Student: The target is a bacterial DUF1801 domain-containing protein, or possibly one domain of it.

Its sequence is: MSDIKEKFSSVDDYIRSFPEDVQEILEQLRQIIKATVPEAEEVISYNMPTYKLNGQLVYFAGWKKHIALYAAGSAAKLYADELVPYLQDKGTLQFPLNQPMPFDLIRRIVLYRAQENLDTQSSKTV

The starting design, a 78-residue minibinder, is: QSYSTDEVFDRFVELFPEFRSLKERAKDIHKKYKVPDSEALYVALRAAYDEIMYRQDDGEELDEDDQLEILEEVFANQ

In silico complex, binder last:
Amino acid sequence: MSDIKEKFSSVDDYIRSFPEDVQEILEQLRQIIKATVPEAEEVISYNMPTYKLNGQLVYFAGWKKHIALYAAGSAAKLYADELVPYLQDKGTLQFPLNQPMPFDLIRRIVLYRAQENLDTQSSKTV
Amino acid sequence: QSYSTDEVFDRFVELFPEFRSLKERAKDIHKKYKVPDSEALYVALRAAYDEIMYRQDDGEELDEDDQLEILEEVFANQ
């Protein structure tokens, strides 16, 4: 282990640091976010893929046994019944790597958050 | 509107009281990495906390040093 924690400069580099089967899952997640919100800024913040659209949109991270999606909070109320298996307190979602990813549910969450951010931006600019 | 880093740590402990014992050591570690965005710091704390809880629920025993290592991993990329 190096004396300095690894720093990722891009989401490509981040994803490449995982086992190949996890890379496929993370790339699918990345592509769903990019397809849903093509205007979002994609960066690395706190060693995590990060998406911004008029402020914080979503973050995701791969962990030892799960993938996490952060900042889904307001969508958690809307999709509560479907989110029960994944939802942690206060809106963090955790998706075990040993189970199929619910990508359509994730797409709907990201879309809701994007519309919420754009509505706020449109209100302020008008 | 925006919060200072101290305010973010204090607010996080209000929402997740079991983090209280780690707060001061986590703040000391965080100082090494400087954070430009208090909202991003809150997400980073959530990420580290949620990972700690996940591993403990999965049966891992994590002492305080183990938990701080997870926090440092999240902080390091700034």
């Amino acid at each position: 282990m190096s004396d300095i924690k690894e720093k990722f400069s891009s989401v490509d580099d981040y994803i490449r640091s995982f086992p190949e089967d996890v890379q496929e899952i993370l790339e699918q997640l990345r592509q769903i976010i990019k397809a849903t919100v093509p205007e979002a800024e994609e960066v690395i913040s706190y060693n995590m893929p990060t998406y911004k659209l008029n402020g914080q949109l979503v973050y995701f991270a791969g962990w030892k046994k799960h993938i996490a999606l952060y900042a889904a909070g307001s969508a958690a109320k809307l999709y509560a019944d479907e989110l029960v298996p994944y939802l942690q307190d206060k809106g963090t979602l955790q998706f075990p790597l040993n189970q199929p990813m619910p990508f359509d549910l994730i797409r709907r969450i990201v879309l809701y958050r994007a519309q919420e951010n754009l509505d706020t931006q449109s209100s302020k600019t008008v | 509107q925006s919060y200072s880093t101290d305010e973010v740590f204090d607010r996080f402990v209000e929402l997740f009281p079991e983090f209280r014992s780690l707060k001061e050591r986590a703040k000391d570690i965080h100082k090494k990495y400087k954070v430009p965005d208090s909202e991003a710091l809150y997400v980073a704390l959530r990420a580290a906390y949620d990972e700690i809880m996940y591993r403990q629920d999965d049966g891992e025993e994590l002492d305080e040093d183990d938990q701080l290592e997870i926090l440092e991993e999240v902080f390091a990329n700034q």

What is the site like?

Tutor: It spans several strands and their neighbouring loops, with a mix of aromatic, polar and charged side chains. Every structure and every effect on binding we discuss comes from computation, with no measurement behind it.

Student: What happens with threonine in place of the binder's Val35, serine in place of Ala40 and phenylalanine in place of Tyr54?

Tutor: Val35 lies in a loop and the others in helix 3. None has dependable contacts, because the starting design cannot be placed reliably on the target. Predicted binding is reduced. The variant's placement is also uncertain, so contacts offer no explanation.

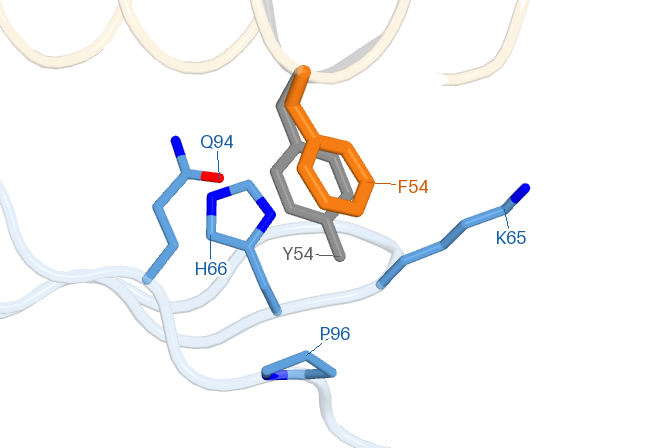
Phenylalanine (orange) in place of the binder's Tyr54 (gray), with target residues Lys65, His66, Gln94 and Pro96 in blue. These views use one predicted model apiece and draw its polar contacts as dashes; the discussion ignores those that don't recur across predictions.

Student: And valine in place of Leu41, glutamine in place of Arg46 and leucine in place of Tyr54?

Tutor: All sit in the binder's helix 3, without established partners. The variant is inferior by the score and finds no settled position. It trims side chains and removes a positive charge, but those effects cannot be separated.

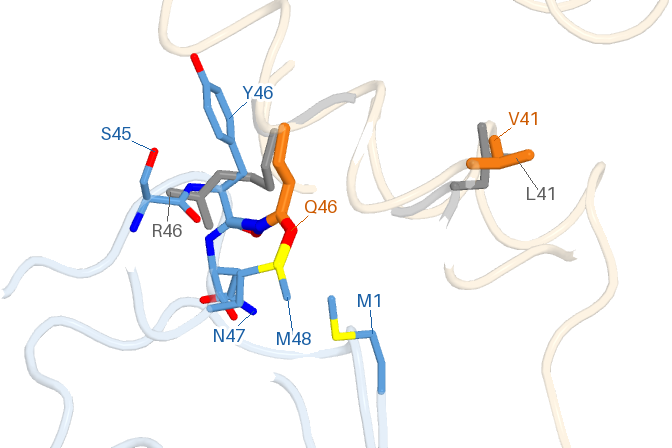
Glutamine in place of Arg46 and valine in place of Leu41, with the old binder laid onto the new pose beside target Ser45, Tyr46, Asn47 and Met48.

Student: What about aspartate in place of Leu15?

Tutor: This leucine in the binder's helix 1 has no assignable contacts. The predicted effect is negative, and docking remains uncertain. Aspartate is less suited to helices than leucine, so the fold may suffer.

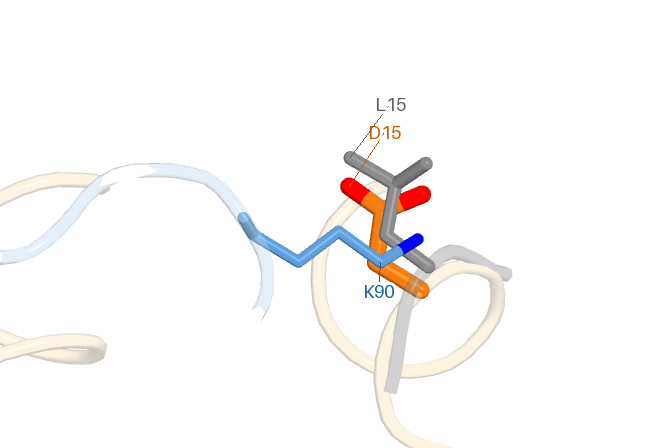
Aspartate in place of Leu15, with target Lys90.

Student: How does histidine in place of Tyr54 fare?

Tutor: What that helix 3 tyrosine touches is unknown here. With the smaller, more polar ring, predicted binding is reduced. No trustworthy arrangement emerges to show why.

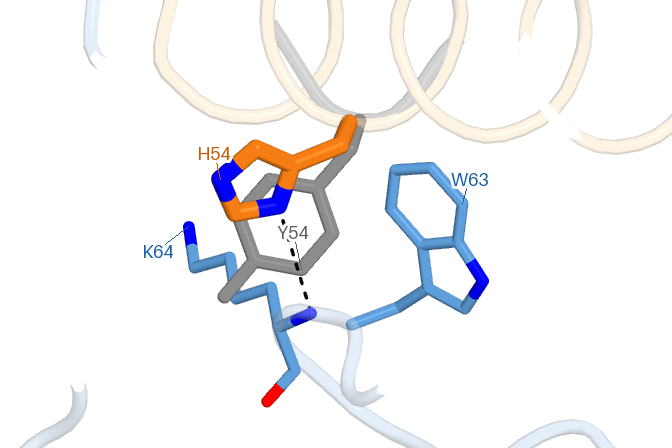
Histidine in place of Tyr54, with the old binder laid onto the new pose beside target Trp63 and Lys64.

Student: Suppose we have arginine in place of Leu15, glycine in place of Asp50 and isoleucine in place of Glu60?

Tutor: These occupy the binder's helix 1, helix 3 and a loop, with no clear partners. This combination is inferior by the score, and its position is unresolved. Glycine may loosen helix 3, though that swap is not isolated.

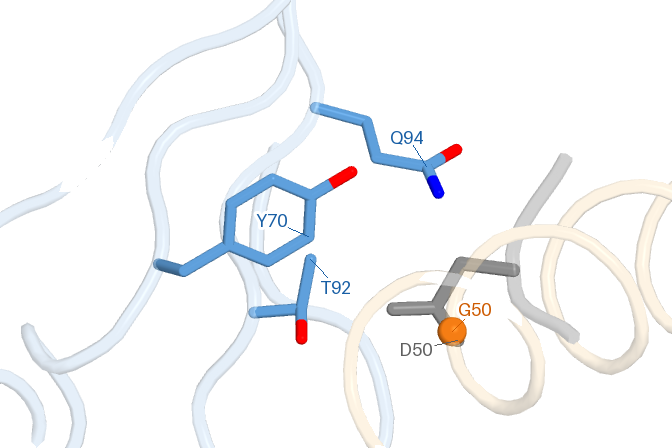
Glycine in place of Asp50, with target Tyr70, Thr92 and Gln94.

Student: What of tyrosine in place of Glu60, tryptophan in place of Val74 and phenylalanine in place of Gln78?

Tutor: Val74 is in the binder's helix 4 and the others are in loops, again without reliable contacts. The predicted effect is negative. Large aromatic rings can bury plenty of surface, but these produce no convincing interface.

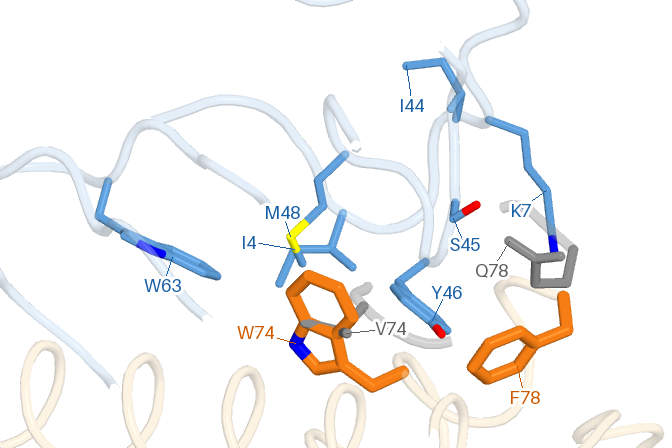
Tryptophan in place of Val74 and phenylalanine in place of Gln78, with target residues including Ile44, Tyr46, Met48 and Trp63.

Student: And aspartate in place of Leu41?

Tutor: That helix 3 leucine has no known target partner. Predicted binding is reduced, with placement still doubtful. Losing hydrophobic bulk might disturb the binder's own packing, which would also fit the earlier variant with valine here.

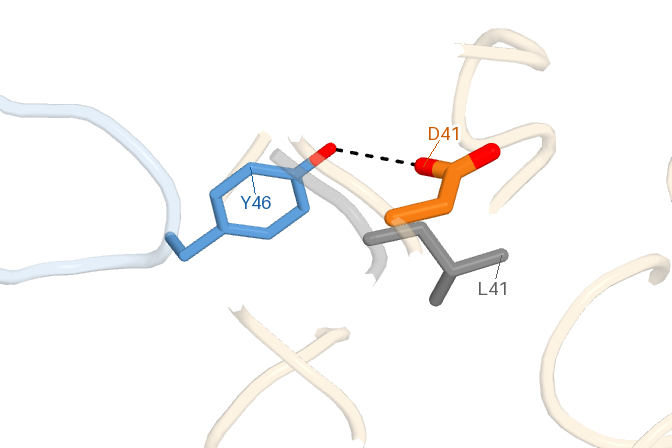
Aspartate in place of Leu41, with target Tyr46.

Student: What comes of valine in place of Ala44, arginine in place of Tyr54 and glutamate in place of Asp58?

Tutor: All belong to the binder's helix 3, their contacts undefined. By the score, the variant is inferior. It has no dependable pose either, and no single swap can be blamed.

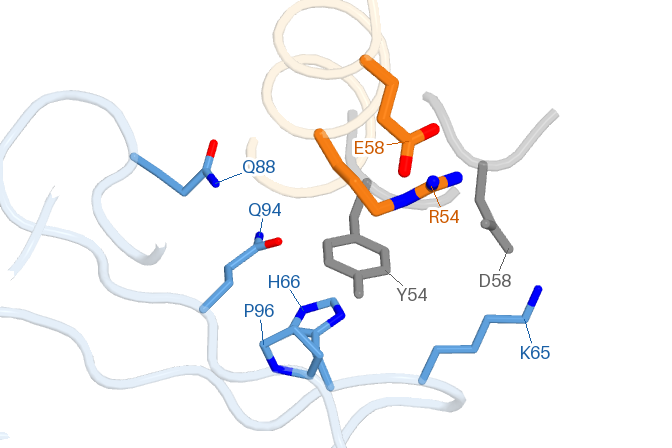
Arginine in place of Tyr54 and glutamate in place of Asp58, with target residues including Lys65, His66, Gln88 and Gln94.

Student: How about glutamate in place of Ala40?

Tutor: This small helix 3 residue has no established contact. The predicted effect is negative. The longer, acidic side chain leaves the binder's position unsettled, so the cause is unclear.

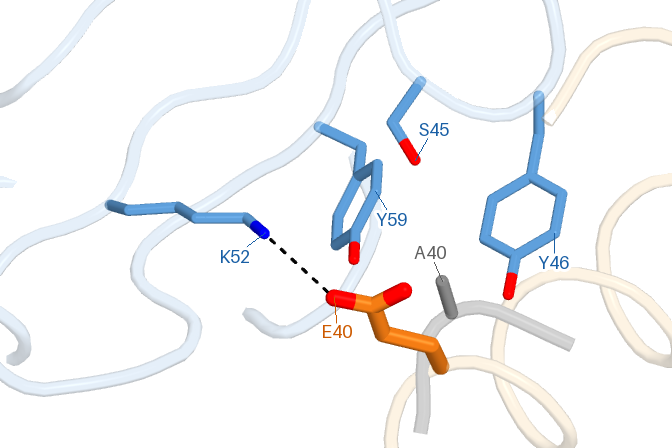
Glutamate in place of Ala40, with target Ser45, Tyr46, Lys52 and Tyr59.

Student: And glutamate in place of Ala44?

Tutor: It sits one helical turn along, likewise without known partners. Predicted binding is reduced, and there is no credible interface to interpret. The starting design remains the running best.

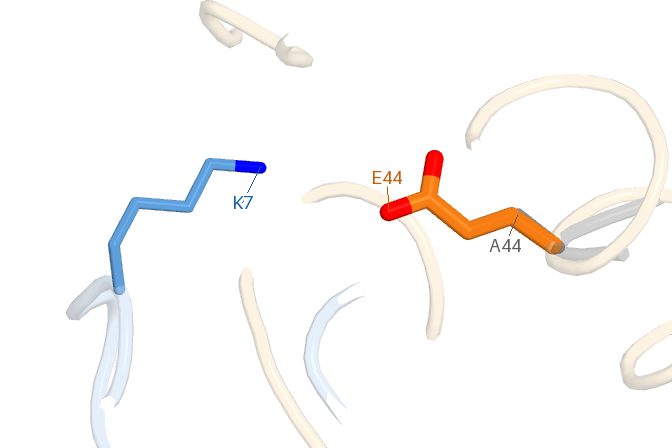
Glutamate in place of Ala44, with the old binder laid onto the new pose beside target Lys7.

Student: What about isoleucine in place of Val35, glutamate in place of Ala40 and histidine in place of Ala47?

Tutor: The loop valine and both helix 3 alanines have no assignable contacts. This variant is far superior by the score and becomes the running best, carrying all three swaps forward.

The binder now has a defined position. Its Ile35 rests against target Tyr46, while its Glu40 hydrogen-bonds to that tyrosine and lies against both it and target Gln56. Binder His47 hydrogen-bonds to the backbone of target Tyr46 and nestles among target Asn47, Met48, Trp63 and Tyr70.

Student: Can one swap take the credit?

Tutor: No. Glu40 alone is unfavorable, so it is not sufficient, and the other two are never isolated. Plausibly they cooperate around target Tyr46, with histidine filling space that alanine cannot reach and offering a polar ring suited to both aromatic neighbours and exposed backbone.

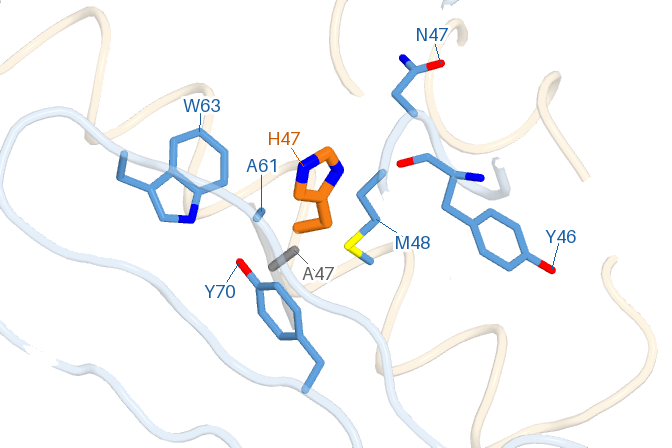
Histidine in place of Ala47, with target Tyr46, Asn47, Met48, Ala61, Trp63 and Tyr70.

Student: What happens with arginine in place of Glu39, isoleucine in place of Val43 and tyrosine in place of Asp50?

Tutor: In the binder's helix 3, Glu39 has no persistent target contact, Val43 sits against target Tyr59 and Tyr70, and Asp50 touches target Trp63 and hydrogen-bonds to target Tyr70. Predicted binding is greatly reduced, and the defined pose disappears. Larger residues at 43 and 50 may crowd the target's rings, or the charge reversal at 39 may be responsible. None of these swaps is kept.

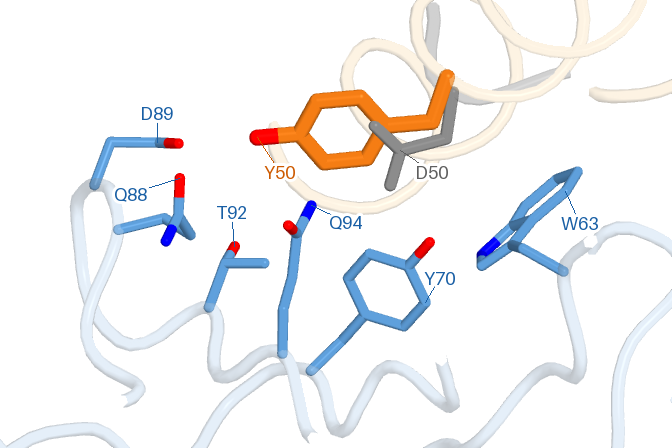
Tyrosine in place of Asp50, with the variant laid onto the earlier design's pose near target residues including Trp63, Tyr70 and Thr92.

Student: And aspartate in place of Glu18?

Tutor: Glu18, in the binder's helix 2, makes no lasting contact with the target. Predicted binding is improved, so Asp18 joins the running best. It makes no lasting contact either. Elsewhere, binder Glu39 gains a hydrogen bond to target Gln56, and binder Asn77 loses its packing against target Tyr46. The effect is presumably indirect, and the contacts do not really explain it.

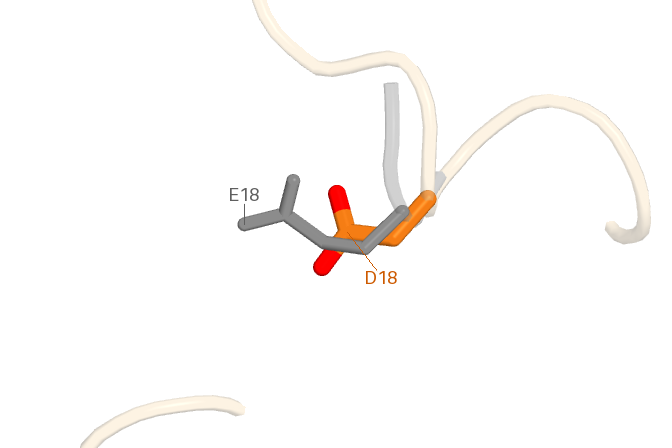
Aspartate in place of Glu18, with no target residue near enough to be drawn.

Student: What does arginine in place of Glu39 do by itself?

Tutor: Binder Glu39 now has that hydrogen bond to target Gln56. The predicted effect is strongly negative, and the binder can no longer be placed with confidence. A longer, positive side chain probably fits poorly here. The lost bond may not be the whole reason, since the earlier variant containing Arg39 also loses its pose, with no such bond to break. That result therefore tells us little about Ile43 or Tyr50.

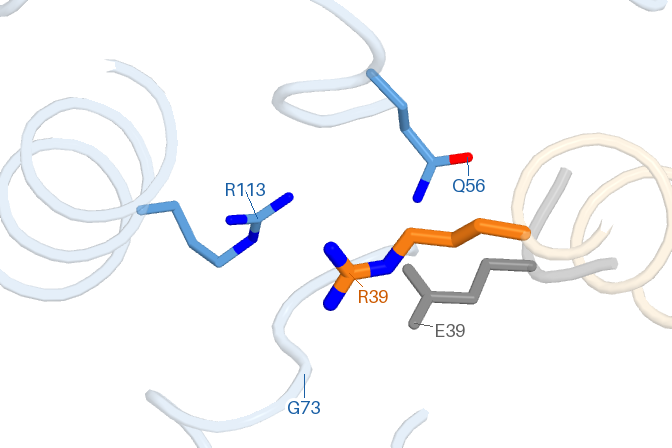
Arginine in place of Glu39, with target Gln56, Gly73 and Arg113.

Student: How does aspartate in place of Glu40 fare?

Tutor: Binder Glu40 hydrogen-bonds to target Tyr46 and leans on target Tyr46 and Gln56. The variant is far inferior by the score, so glutamate stays. Asp40 still touches target Tyr46 but hydrogen-bonds to target Tyr59 instead, and the binder shifts. Its Glu39 loses the bond to target Gln56, and its Gln78 comes off target Tyr46. The charge is the same, so reach probably matters: aspartate is one methylene shorter.

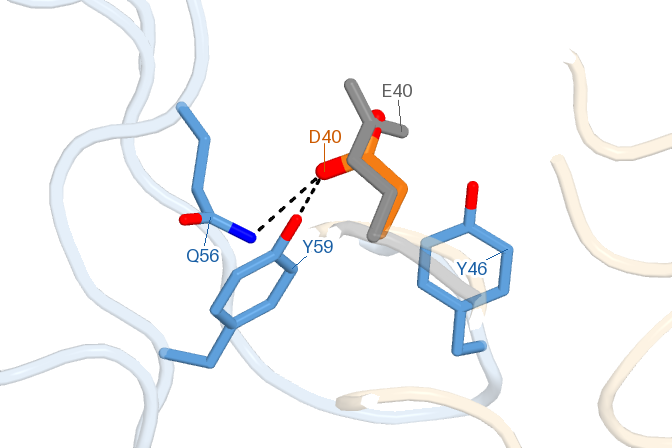
Aspartate in place of Glu40, with target Tyr46, Gln56 and Tyr59.

Student: And glutamate in place of Tyr54?

Tutor: In the running best, this helix 3 tyrosine lies against target Trp63 and Lys64. The predicted effect is positive, and the swap is kept. Glu54 retains both contacts and adds a hydrogen bond to the backbone of target Lys64. Elsewhere, binder Arg11 no longer sits close to the like charge of target Lys90, and binder Leu15 loses contact with that lysine.

The new bond and the eased repulsion may both help, and an acid plausibly suits the neighbourhood of a lysine. The earlier swaps at 54 belong to binders without a settled pose, so they are not direct comparisons.

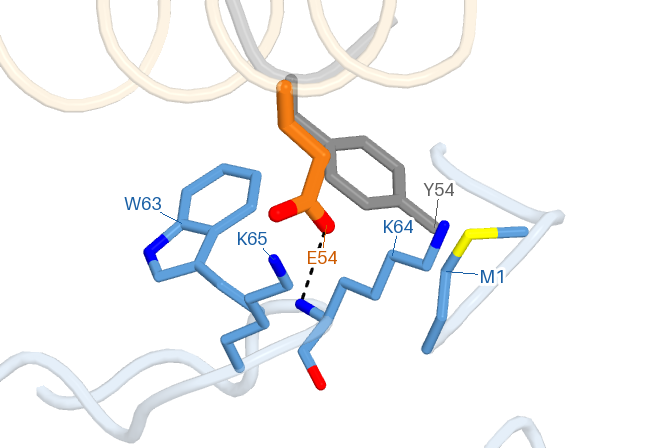
Glutamate in place of Tyr54, with target Met1, Trp63, Lys64 and Lys65.

Student: Which design is best overall?

Tutor: The one carrying Asp18, Ile35, Glu40, His47 and Glu54. Its predicted binding is greatly improved over the start, and its interface is modelled with confidence.

Its sequence is: QSYSTDEVFDRFVELFPDFRSLKERAKDIHKKYKIPDSEELYVALRHAYDEIMERQDDGEELDEDDQLEILEEVFANQ

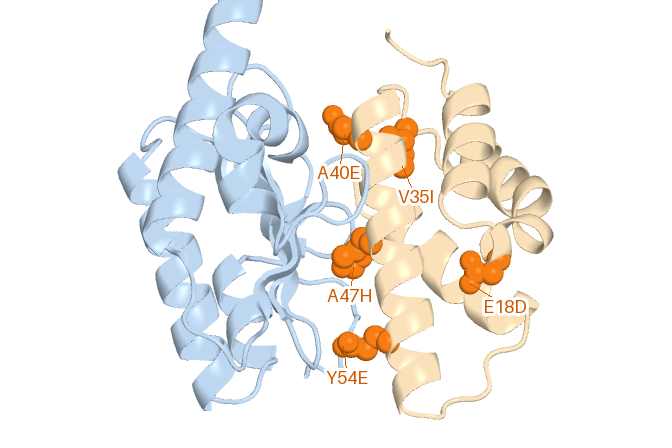
The whole final complex, with the target pale blue, the binder pale orange and the side chains that differ from the start as orange spheres.

Student: So what does this target want from a binder?

Tutor: The predictions favor helix 3 lying across the target's aromatic residues Tyr46, Tyr59, Trp63 and Tyr70. Around target Tyr46, they favor a combination in the binder: hydrophobic isoleucine at 35, glutamate's full reach at 40 and histidine's hydrogen-bonding ring at 47. Binder Ala44, Val74 and Gln78 also touch that tyrosine, and binder Asn77 bonds to its backbone.

Along the helix, the binder's compact, nonpolar Val43 meets target Tyr59 and Tyr70. Its Tyr42 hydrogen-bonds to target Asp89, and its Arg46 forms a salt bridge with the same residue. Acids suit the far end: binder Asp50 bonds to target Tyr70, Glu54 to the backbone of target Lys64, and Asp58 pairs with that lysine's charge. Support for the unchanged residues comes mainly from their modelled contacts, while aspartate at binder position 18 is favored for unclear reasons.

The predictions argue most strongly against arginine at 39 and shortening the acid at 40. They also disfavor lone acidic swaps at 15, 40, 41 and 44 in the starting design, although Glu40 shows that a swap unfavorable alone can belong to a favorable combination.